The target is a PriCT-2 domain-containing protein from Eubacteriales.

Target sequence: MTNLIEILDYIEPAMLEYTDWLMVGMALKEGGYAVEVWDQWSARDMHRYRFGECQKKWDGFHGNQSQ

Starting antibody Fv, with heavy (HC) and light (LC) chains each numbered sequentially: VH: QVHLVQSGAEVKKPGASVKVSCKASGYGFTNYVAHWVRQAPGQRLEWMGWIHLATGVTRYSQKFQDRVTITRDTSASTAYMELSSLRSEDTAVYYCALYDLLGGIGFMGIWGQGTMVTVSS VL: DIVMTQSPDSLAVSLGERATINCKSSQNLLHKHDGDNDLAWYQQKPGQPPKLLFYWGSSRFSGVPDRFSGSGSGTDFTLTISSLQAEDVAVYYCHQNNDSPLTFGGGTKVEIK

Computed backbone of the complex, before any changes:
């Protein structure tokens, strides 16, 4: 089974809408990954990457983690 | 907590280059974004660029884009800033600063001591 | 470029009195997805690097005394020192990370009158 990190290599964050970007973060948290995985991947988006945003959103993930 | 030590003061002639190092001690070097910010005597702080220490992704201020290169060596826990084609107006204190990505702060919370670079004709 | 304009350029305040520092941004710093402002306040004493006071507009950084407060939203921000102490003599800068290039205000020098 291909893990979530391998799938992220094929997805550019700059191509995602904001809500889809959040869903990637939720899926990573549900999958037991560390927030660093989401942040390092998100940094590919040279125009929208916002410092500390991944951790801030990650701390708030609940209810919707069943993706 | 991460602690930053920068390389020593430099005196350079116009047209030369300078490379300032910023060594981090402590845990979690790759959990940060390193920024380079300079301050000319009596002037405001001026952002030059950043590097994501885990990925190596960089972004430069348009003002410096043609002359600045920011790099890192994760095995040495060290970030570098190189400024080429120096002019007298590049005389300033150069700071490295870290944004702690895991703290959720998103702003420069950890600063090096500064490196004075003097460009004299 | 987002221009950060501080006022006043310098401020002389008696010990124990209130100091008020204003910062205006040329663009709205309120982030559309989360309602936080992409603004920080820094304190810089002579010969020292800047120290973070507030982030996300009004969130207090660890160790910052209660006499400091950050307020405002959008384009207008205020740093207030309710009762100036001798150790508060410094230059204060606002800073935005909403858009590149990341910019600082011109600074406000706070002195004892």
């Amino acid at each position: 089974m291909t893990n979530l990190i391998e799938i992220l290599d094929y997805i550019e964050p700059a191509m995602l809408e904001y809500t889809d970007w959040l869903m990637v973060g939720m899926a990573l948290k549900e999958g037991g990954y560390a927030v660093e995985v989401w942040d390092q991947w998100s940094a590919r988006d040279m125009h929208r990457y916002r410092f500390g945003e991944c951790q801030k959103k990650w701390d708030g993930f609940h209810g919707n983690q069943s993706q | 907590q991460v602690h930053l030590v920068q390389s020593g003061a430099e005196v350079k002639k116009p047209g030369a280059s300078v490379k300032v190092s910023c060594k981090a001690s402590g845990y979690g070097f790759t959990n940060y974004v390193a920024h380079w910010v300079r301050q000319a005597p009596g002037q405001r702080l001026e952002w030059m660029g950043w590097i994501h220490l885990a990925t190596g992704v960089t972004r430069y201020s348009q003002k410096f884009q043609d002359r600045v290169t920011i790099t890192r060596d994760t095995s040495a826990s060290t970030a570098y800033m190189e400024l080429s084609s120096l002019r007298s107006e590049d005389t300033a204190v150069y700071y490295c600063a870290l944004y702690d990505l895991l703290g959720g702060i998103g702003f420069m919370g950890i600063w090096g001591q500064g490196t004075m670079v003097t460009v004299s004709s | 470029d987002i221009v950060m304009t501080q006022s006043p350029d310098s401020l002389a305040v008696s010990l124990g009195e209130r100091a008020t520092i204003n910062c205006k941004s040329s663009q709205n710093l309120l982030h559309k997805h989360d309602g936080d402002n992409d603004l920080a306040w820094y304190q810089q004493k002579p010969g020292q690097p800047p120290k973070l006071l507030f982030y996300w507009g009004s969130s207090r950084f660890s160790g910052v005394p209660d006499r400091f407060s950050g307020s405002g939203s959008g384009t207008d921000f205020t740093l207030t020192i309710s009762s100036l102490q001798a150790e508060d003599v410094a230059v204060y800068y606002c800073h935005q990370n909403n858009d590149s290039p990341l910019t600082f205000g011109g600074g406000t020098k706070v002195e004892i009158k």

All structures and binding effects described here are inferred by computation rather than measured.

## Design 1: HC G103S

HC G103, in CDR-H3, has no stable contact with the target. With G103S, the predicted interaction is reinforced, and this becomes the working design. The serine only grazes target Q55, but HC R59 gains a hydrogen bond to the backbone of target H47, and nearby packing shifts. The benefit may be indirect, through a less flexible loop.

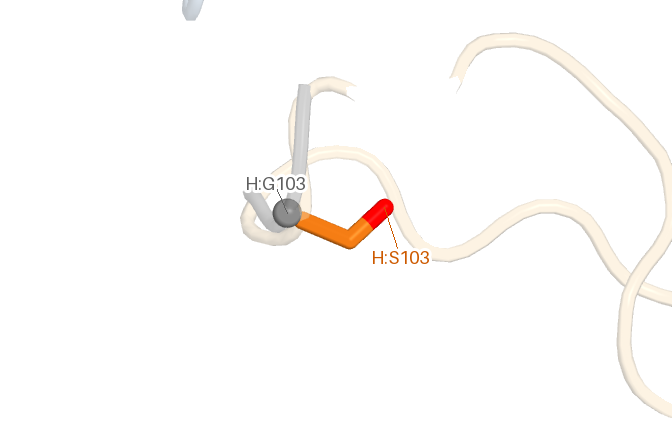
HC G103S, with no target residue near enough to draw; close-ups show old side chains in gray, new ones in orange and target residues in blue. The close-ups each come from a single predicted structure, whose polar contacts are dashed; only those that persist from model to model count as bonds in the text.

## Design 2: HC G104R

HC G104 lightly touches target G52 and Q55. The G104R variant is predicted to be less able to bind and is dropped. It cannot be placed reliably on the target, perhaps because arginine needs more room than this site offers.

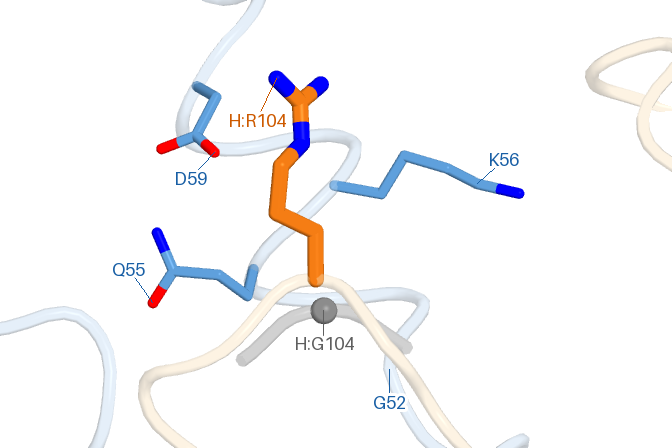
HC G104R with target G52, Q55, K56 and D59.

## Design 3: HC H52Q

HC H52, in CDR-H2, hydrogen-bonds to target D39 and rests against Q40, A43 and Y49. Swapping in glutamine is expected to leave an equally good binder, so histidine stays. Glutamine bonds to the backbone of target Q40 instead, which may offset the lost contacts.

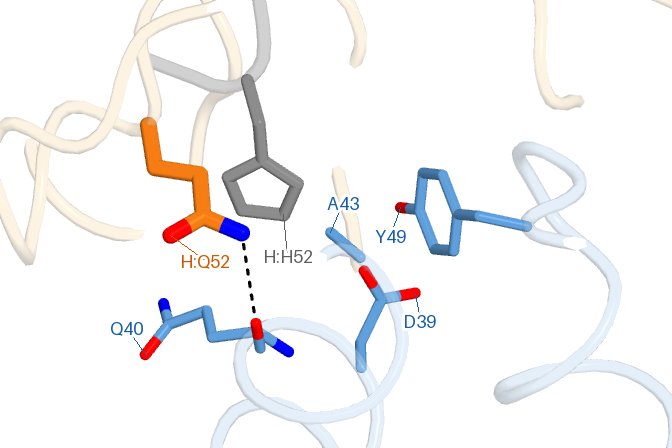
HC H52Q with target D39, Q40, A43 and Y49.

## Design 4: HC G109A

HC G109, in CDR-H3, makes no lasting target contact. G109A leaves modelled binding about the same and is not kept. The added methyl group finds no partner on the target either.

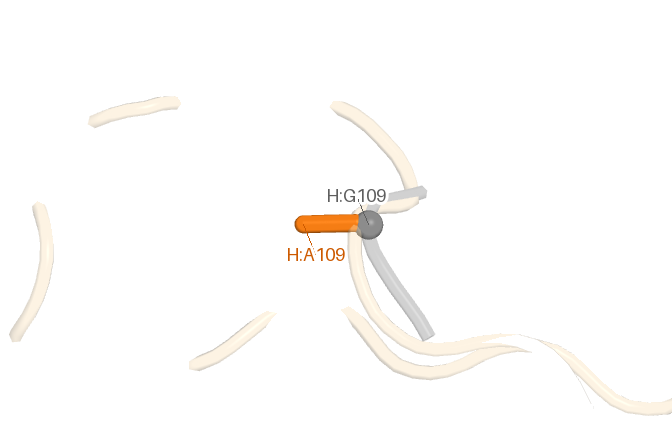
HC G109A, with no target residue near enough to draw.

## Design 5: HC A54P

HC A54, in CDR-H2, lies against target Q40. The A54P variant is computed to bind more strongly than the working design and replaces it. Proline keeps that contact while a few others disappear, so contacts do not explain the gain. Its ring may steady the loop.

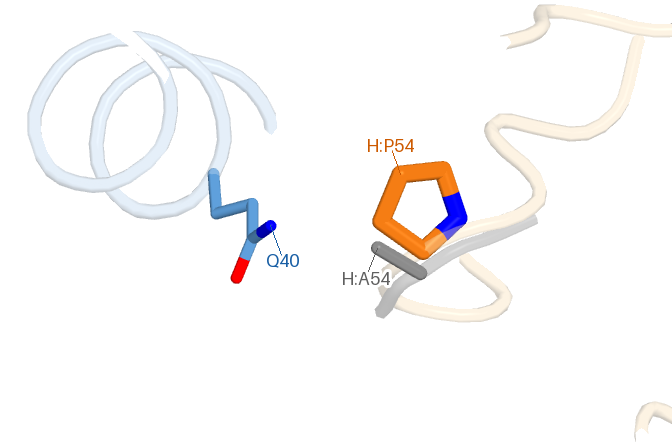
HC A54P with target Q40.

## Design 6: HC P54T and L102N, LC H33Y and D36S

HC P54 and L102 touch target Q40 and E36, respectively. In CDR-L1, LC H33 contacts target Y18 and K57, and LC D36 forms a salt bridge with target K56. Due to these mutations, the predicted interaction is severely undermined, and they are discarded. No dependable pose emerges. Losing the salt bridge may contribute, but the four effects cannot be separated.

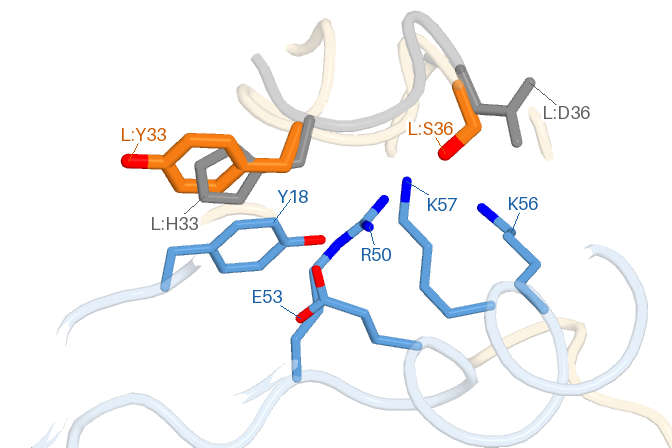
LC H33Y and D36S, laid onto the earlier design's pose, with target Y18, K56 and K57.

## Design 7: HC L101Y and L102Y, LC H31N and D34S

HC L101 grazes target D39, Y49 and Q55, and HC L102 meets target E36. LC H31 hydrogen-bonds to target R50, while LC D34 pairs with target R50 and K56. This variant is predicted to be far less able to bind and is set aside. Its placement is uncertain; added bulk in CDR-H3 and the lost negative charge are both plausible causes.

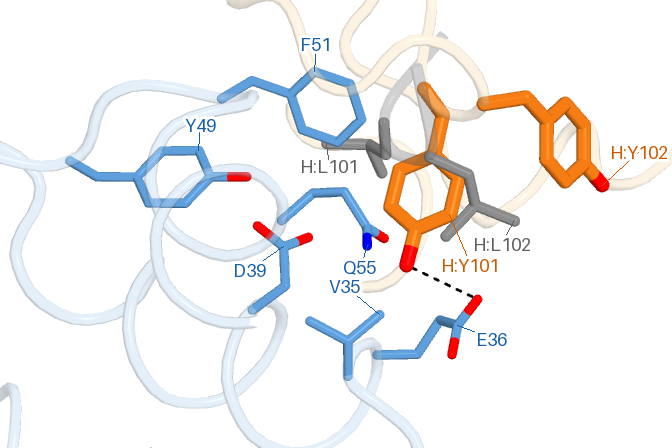
HC L101Y and L102Y with target E36, D39, Y49 and F51.

## Design 8: LC D34E

LC D34 forms salt bridges with target R50 and K56. Swapping in glutamate is expected to give a weaker binder, so aspartate stays. Both bridges survive, but the longer side chain presses against target E53. Repulsion between the two acids may explain the cost.

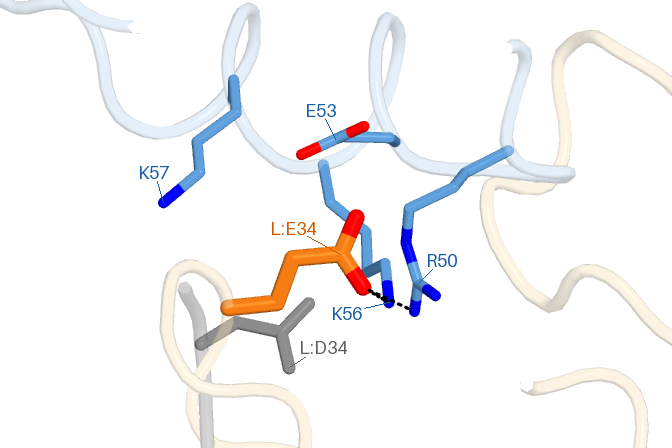
LC D34E with target R50, E53, K56 and K57.

## Design 9: HC Y99V

HC Y99, in CDR-H3, sits against target F51 and hydrogen-bonds to the backbone of target G52. Y99V makes predicted binding far better and joins the working design. Valine still touches F51, and HC L101 now reaches that ring too, although HC L102 loses its packing with target E36. The smaller side chain probably lets the loop fit around F51, outweighing the lost hydrogen bond.

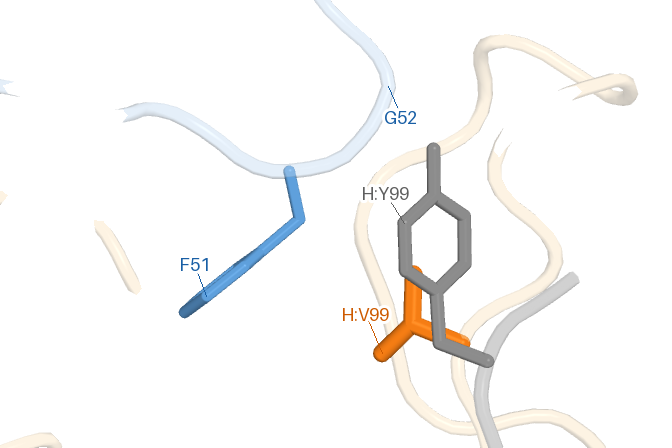
HC Y99V with target F51 and G52.

## Design 10: HC V57I

HC V57, in CDR-H2, contacts target A43. The V57I variant is computed to bind about as strongly as the working design, which stays unchanged. Isoleucine also reaches target R44 and M46, but this extra contact apparently adds little.

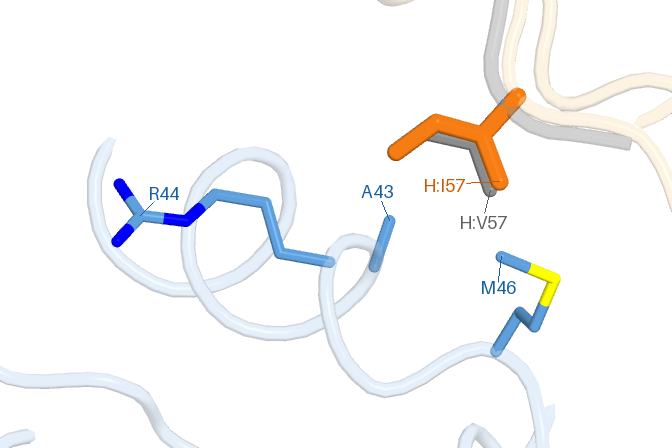
HC V57I with target A43, R44 and M46.

## Design 11: HC H52L and V99E, LC D34N and L102I

HC H52 hydrogen-bonds to target D39 and Y49, HC V99 and LC L102 touch target F51, and LC D34 bridges target R50 and K56. These mutations greatly weaken the modelled interaction and are rejected. There is no reliable pose, but a charge beside F51 and the removal of polar partners could each be costly.

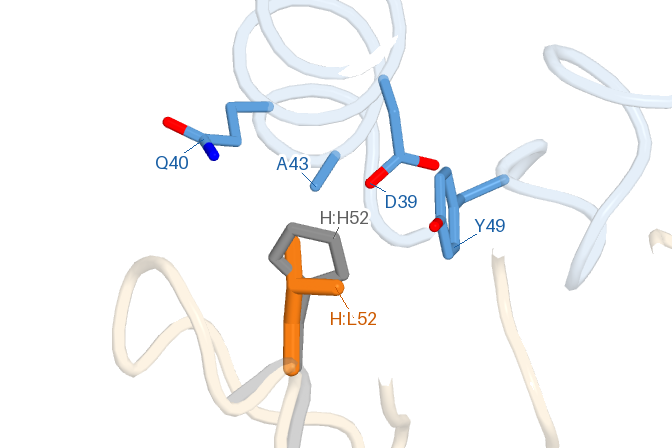
HC H52L, laid onto the earlier design's pose, with target D39, Q40, A43 and Y49.

## Design 12: HC V33Y, R59A and L102I, LC H31Y

HC V33 touches target F51, HC R59 hydrogen-bonds to target M46 and H47, and HC L102 skims target V35, E36 and Q55. LC H31 bonds to target R50. The variant is predicted to be much less able to bind and is dropped. Its pose is unresolved. Tyrosine at HC 33 may crowd F51, and alanine cannot replace arginine's side-chain hydrogen bonds, but neither change is tested alone.

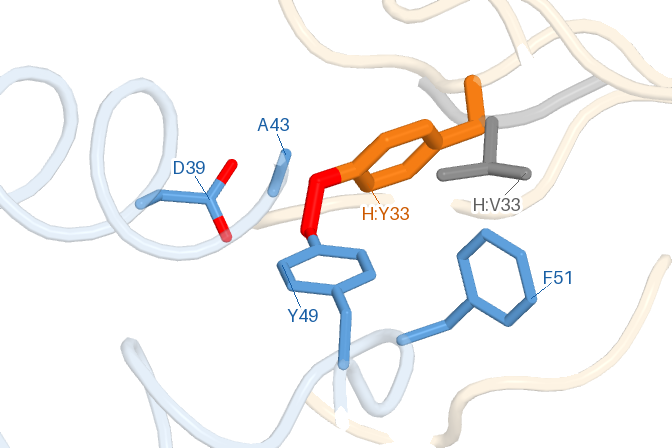
HC V33Y with target D39, A43, Y49 and F51.

## Design 13: LC H33Y, D34E, D36E and N97Y

LC H33 contacts target Y18 and K57, LC D34 pairs with target R50 and K56, and LC D36 also pairs with K56. LC N97 brushes target F51. Swapping in all four is expected to give a far weaker binder, so none is kept.

LC E34 trades target R50 for K57 and presses against E53. LC Y33 lacks the backbone bond to K57, and HC L101 and LC L102 lose their packing with F51. The larger side chains may together shift the binder away from that ring.

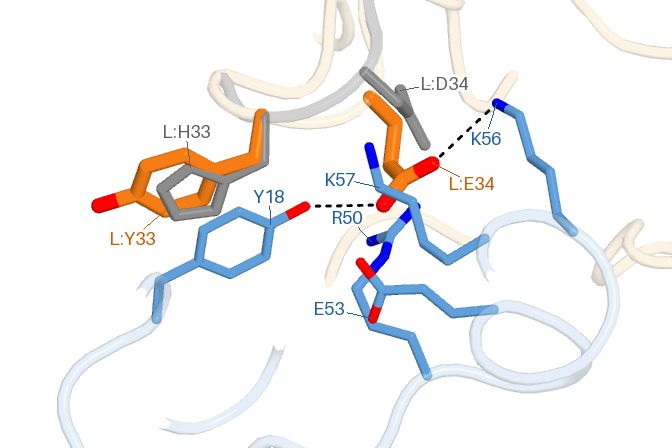
LC D34E and H33Y with target Y18, R50, E53, K56 and K57.

## Design 14: HC H52Y, D100Y, L101A and L102Y

HC H52 bonds to target D39 and Y49, and HC L101 lies against target F51. HC L102 has only glancing contacts, and HC D100 has no stable ones. The mutations make computed binding worse and are not retained. HC Y52 and Y102 form hydrogen bonds along the target helix, but HC A101 and V99 do not pack with F51. The new bonds seem not to repay that hydrophobic loss.

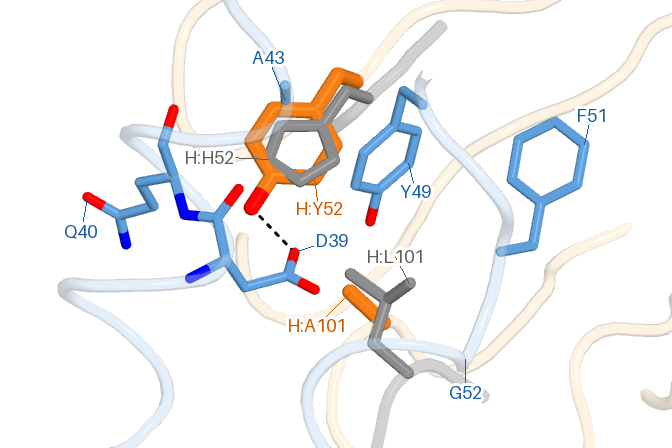
HC H52Y and L101A with target D39, Q40, Y49 and F51.

## Design 15: LC H33W

LC H33 rests on target Y18 and makes a backbone hydrogen bond to target K57. The H33W variant is predicted to bind about as well as the working design, so histidine stays. Tryptophan keeps both contacts and adds target T19, while HC L101 loses target F51. These changes may cancel.

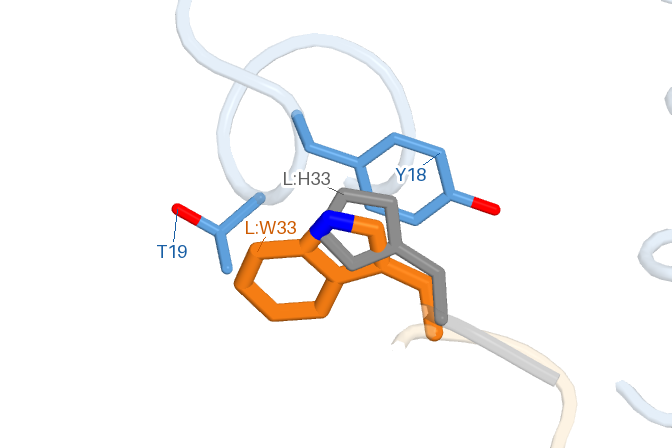
LC H33W with target Y18 and T19.

## Design 16: HC P54A and T55V, LC H31Y and F61E

HC P54 and T55 touch target Q40, LC H31 bonds to target R50, and LC F61 has no stable target contact. Due to these mutations, the predicted interaction is strengthened, and all four enter the working design.

HC A54 and V55 still meet Q40. LC Y31 lies against target R50 and E53 and hydrogen-bonds to E53. HC L102 regains target E36, while LC D34 loses its bridge to R50 and HC V99 loses target F51. Giving E53 a neutral partner may help, but the credit belongs to the group.

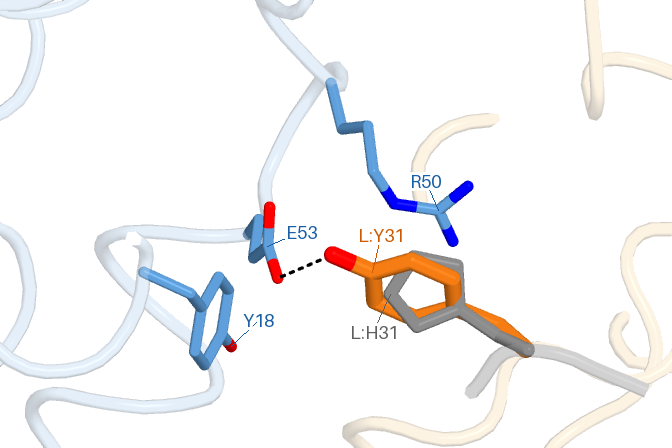
LC H31Y with target Y18, R50 and E53.

## Design 17: HC V33L, V57I and L101F, LC Y31D

HC V33 and L101 touch target F51, HC V57 meets target A43 and M46, and LC Y31 contacts target R50 and E53. This variant is predicted to be far less able to bind and is discarded. HC F101 makes broad contact, but HC H35 and W50 lose F51, suggesting an overfilled pocket. LC D31 forms a salt bridge with R50 but brings a like charge near E53.

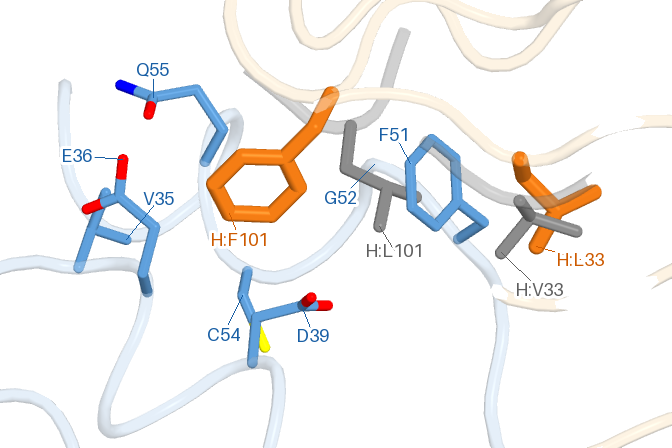
HC L101F and V33L with target V35, E36, D39, F51, C54 and Q55.

## What the predictions favor

Design 16 is the best overall, with a confidently modelled interface and far better predicted binding than the start. It carries HC T55V, Y99V and G103S, and LC H31Y and F61E.

Its sequence: VH: QVHLVQSGAEVKKPGASVKVSCKASGYGFTNYVAHWVRQAPGQRLEWMGWIHLAVGVTRYSQKFQDRVTITRDTSASTAYMELSSLRSEDTAVYYCALVDLLSGIGFMGIWGQGTMVTVSS VL: DIVMTQSPDSLAVSLGERATINCKSSQNLLYKHDGDNDLAWYQQKPGQPPKLLFYWGSSRESGVPDRFSGSGSGTDFTLTISSLQAEDVAVYYCHQNNDSPLTFGGGTKVEIK

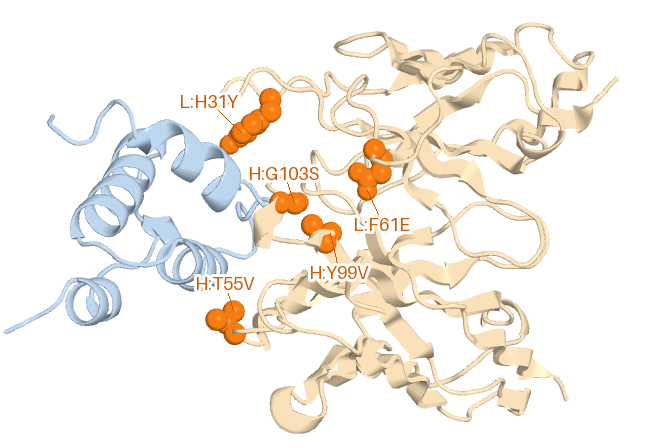
The final complex, with the target in pale blue, the binder in pale orange and side chains that differ from the start as orange spheres.

The predictions favor a snug pocket for target F51, lined by HC V33, H35, W50 and L101. Nearby, compact valine at HC 99 is strongly preferred to tyrosine, and serine at HC 103 to glycine. Along target D39 to H47, they favor hydrogen-bonding side chains at HC 52 and 59, with small nonpolar ones at HC 54, 55 and 57.

On the light chain, they favor short acids, with LC D34 and D36 facing target K56 and LC D38 facing target R50. Rings suit LC 33, against target Y18, and LC 31, where tyrosine can bond to target E53.

They disfavor arginine at HC 104 and glutamate at LC 34. Combined mutations also suggest, less certainly, avoiding changes that crowd, empty or charge the F51 pocket, or that remove the CDR-L1 aspartates.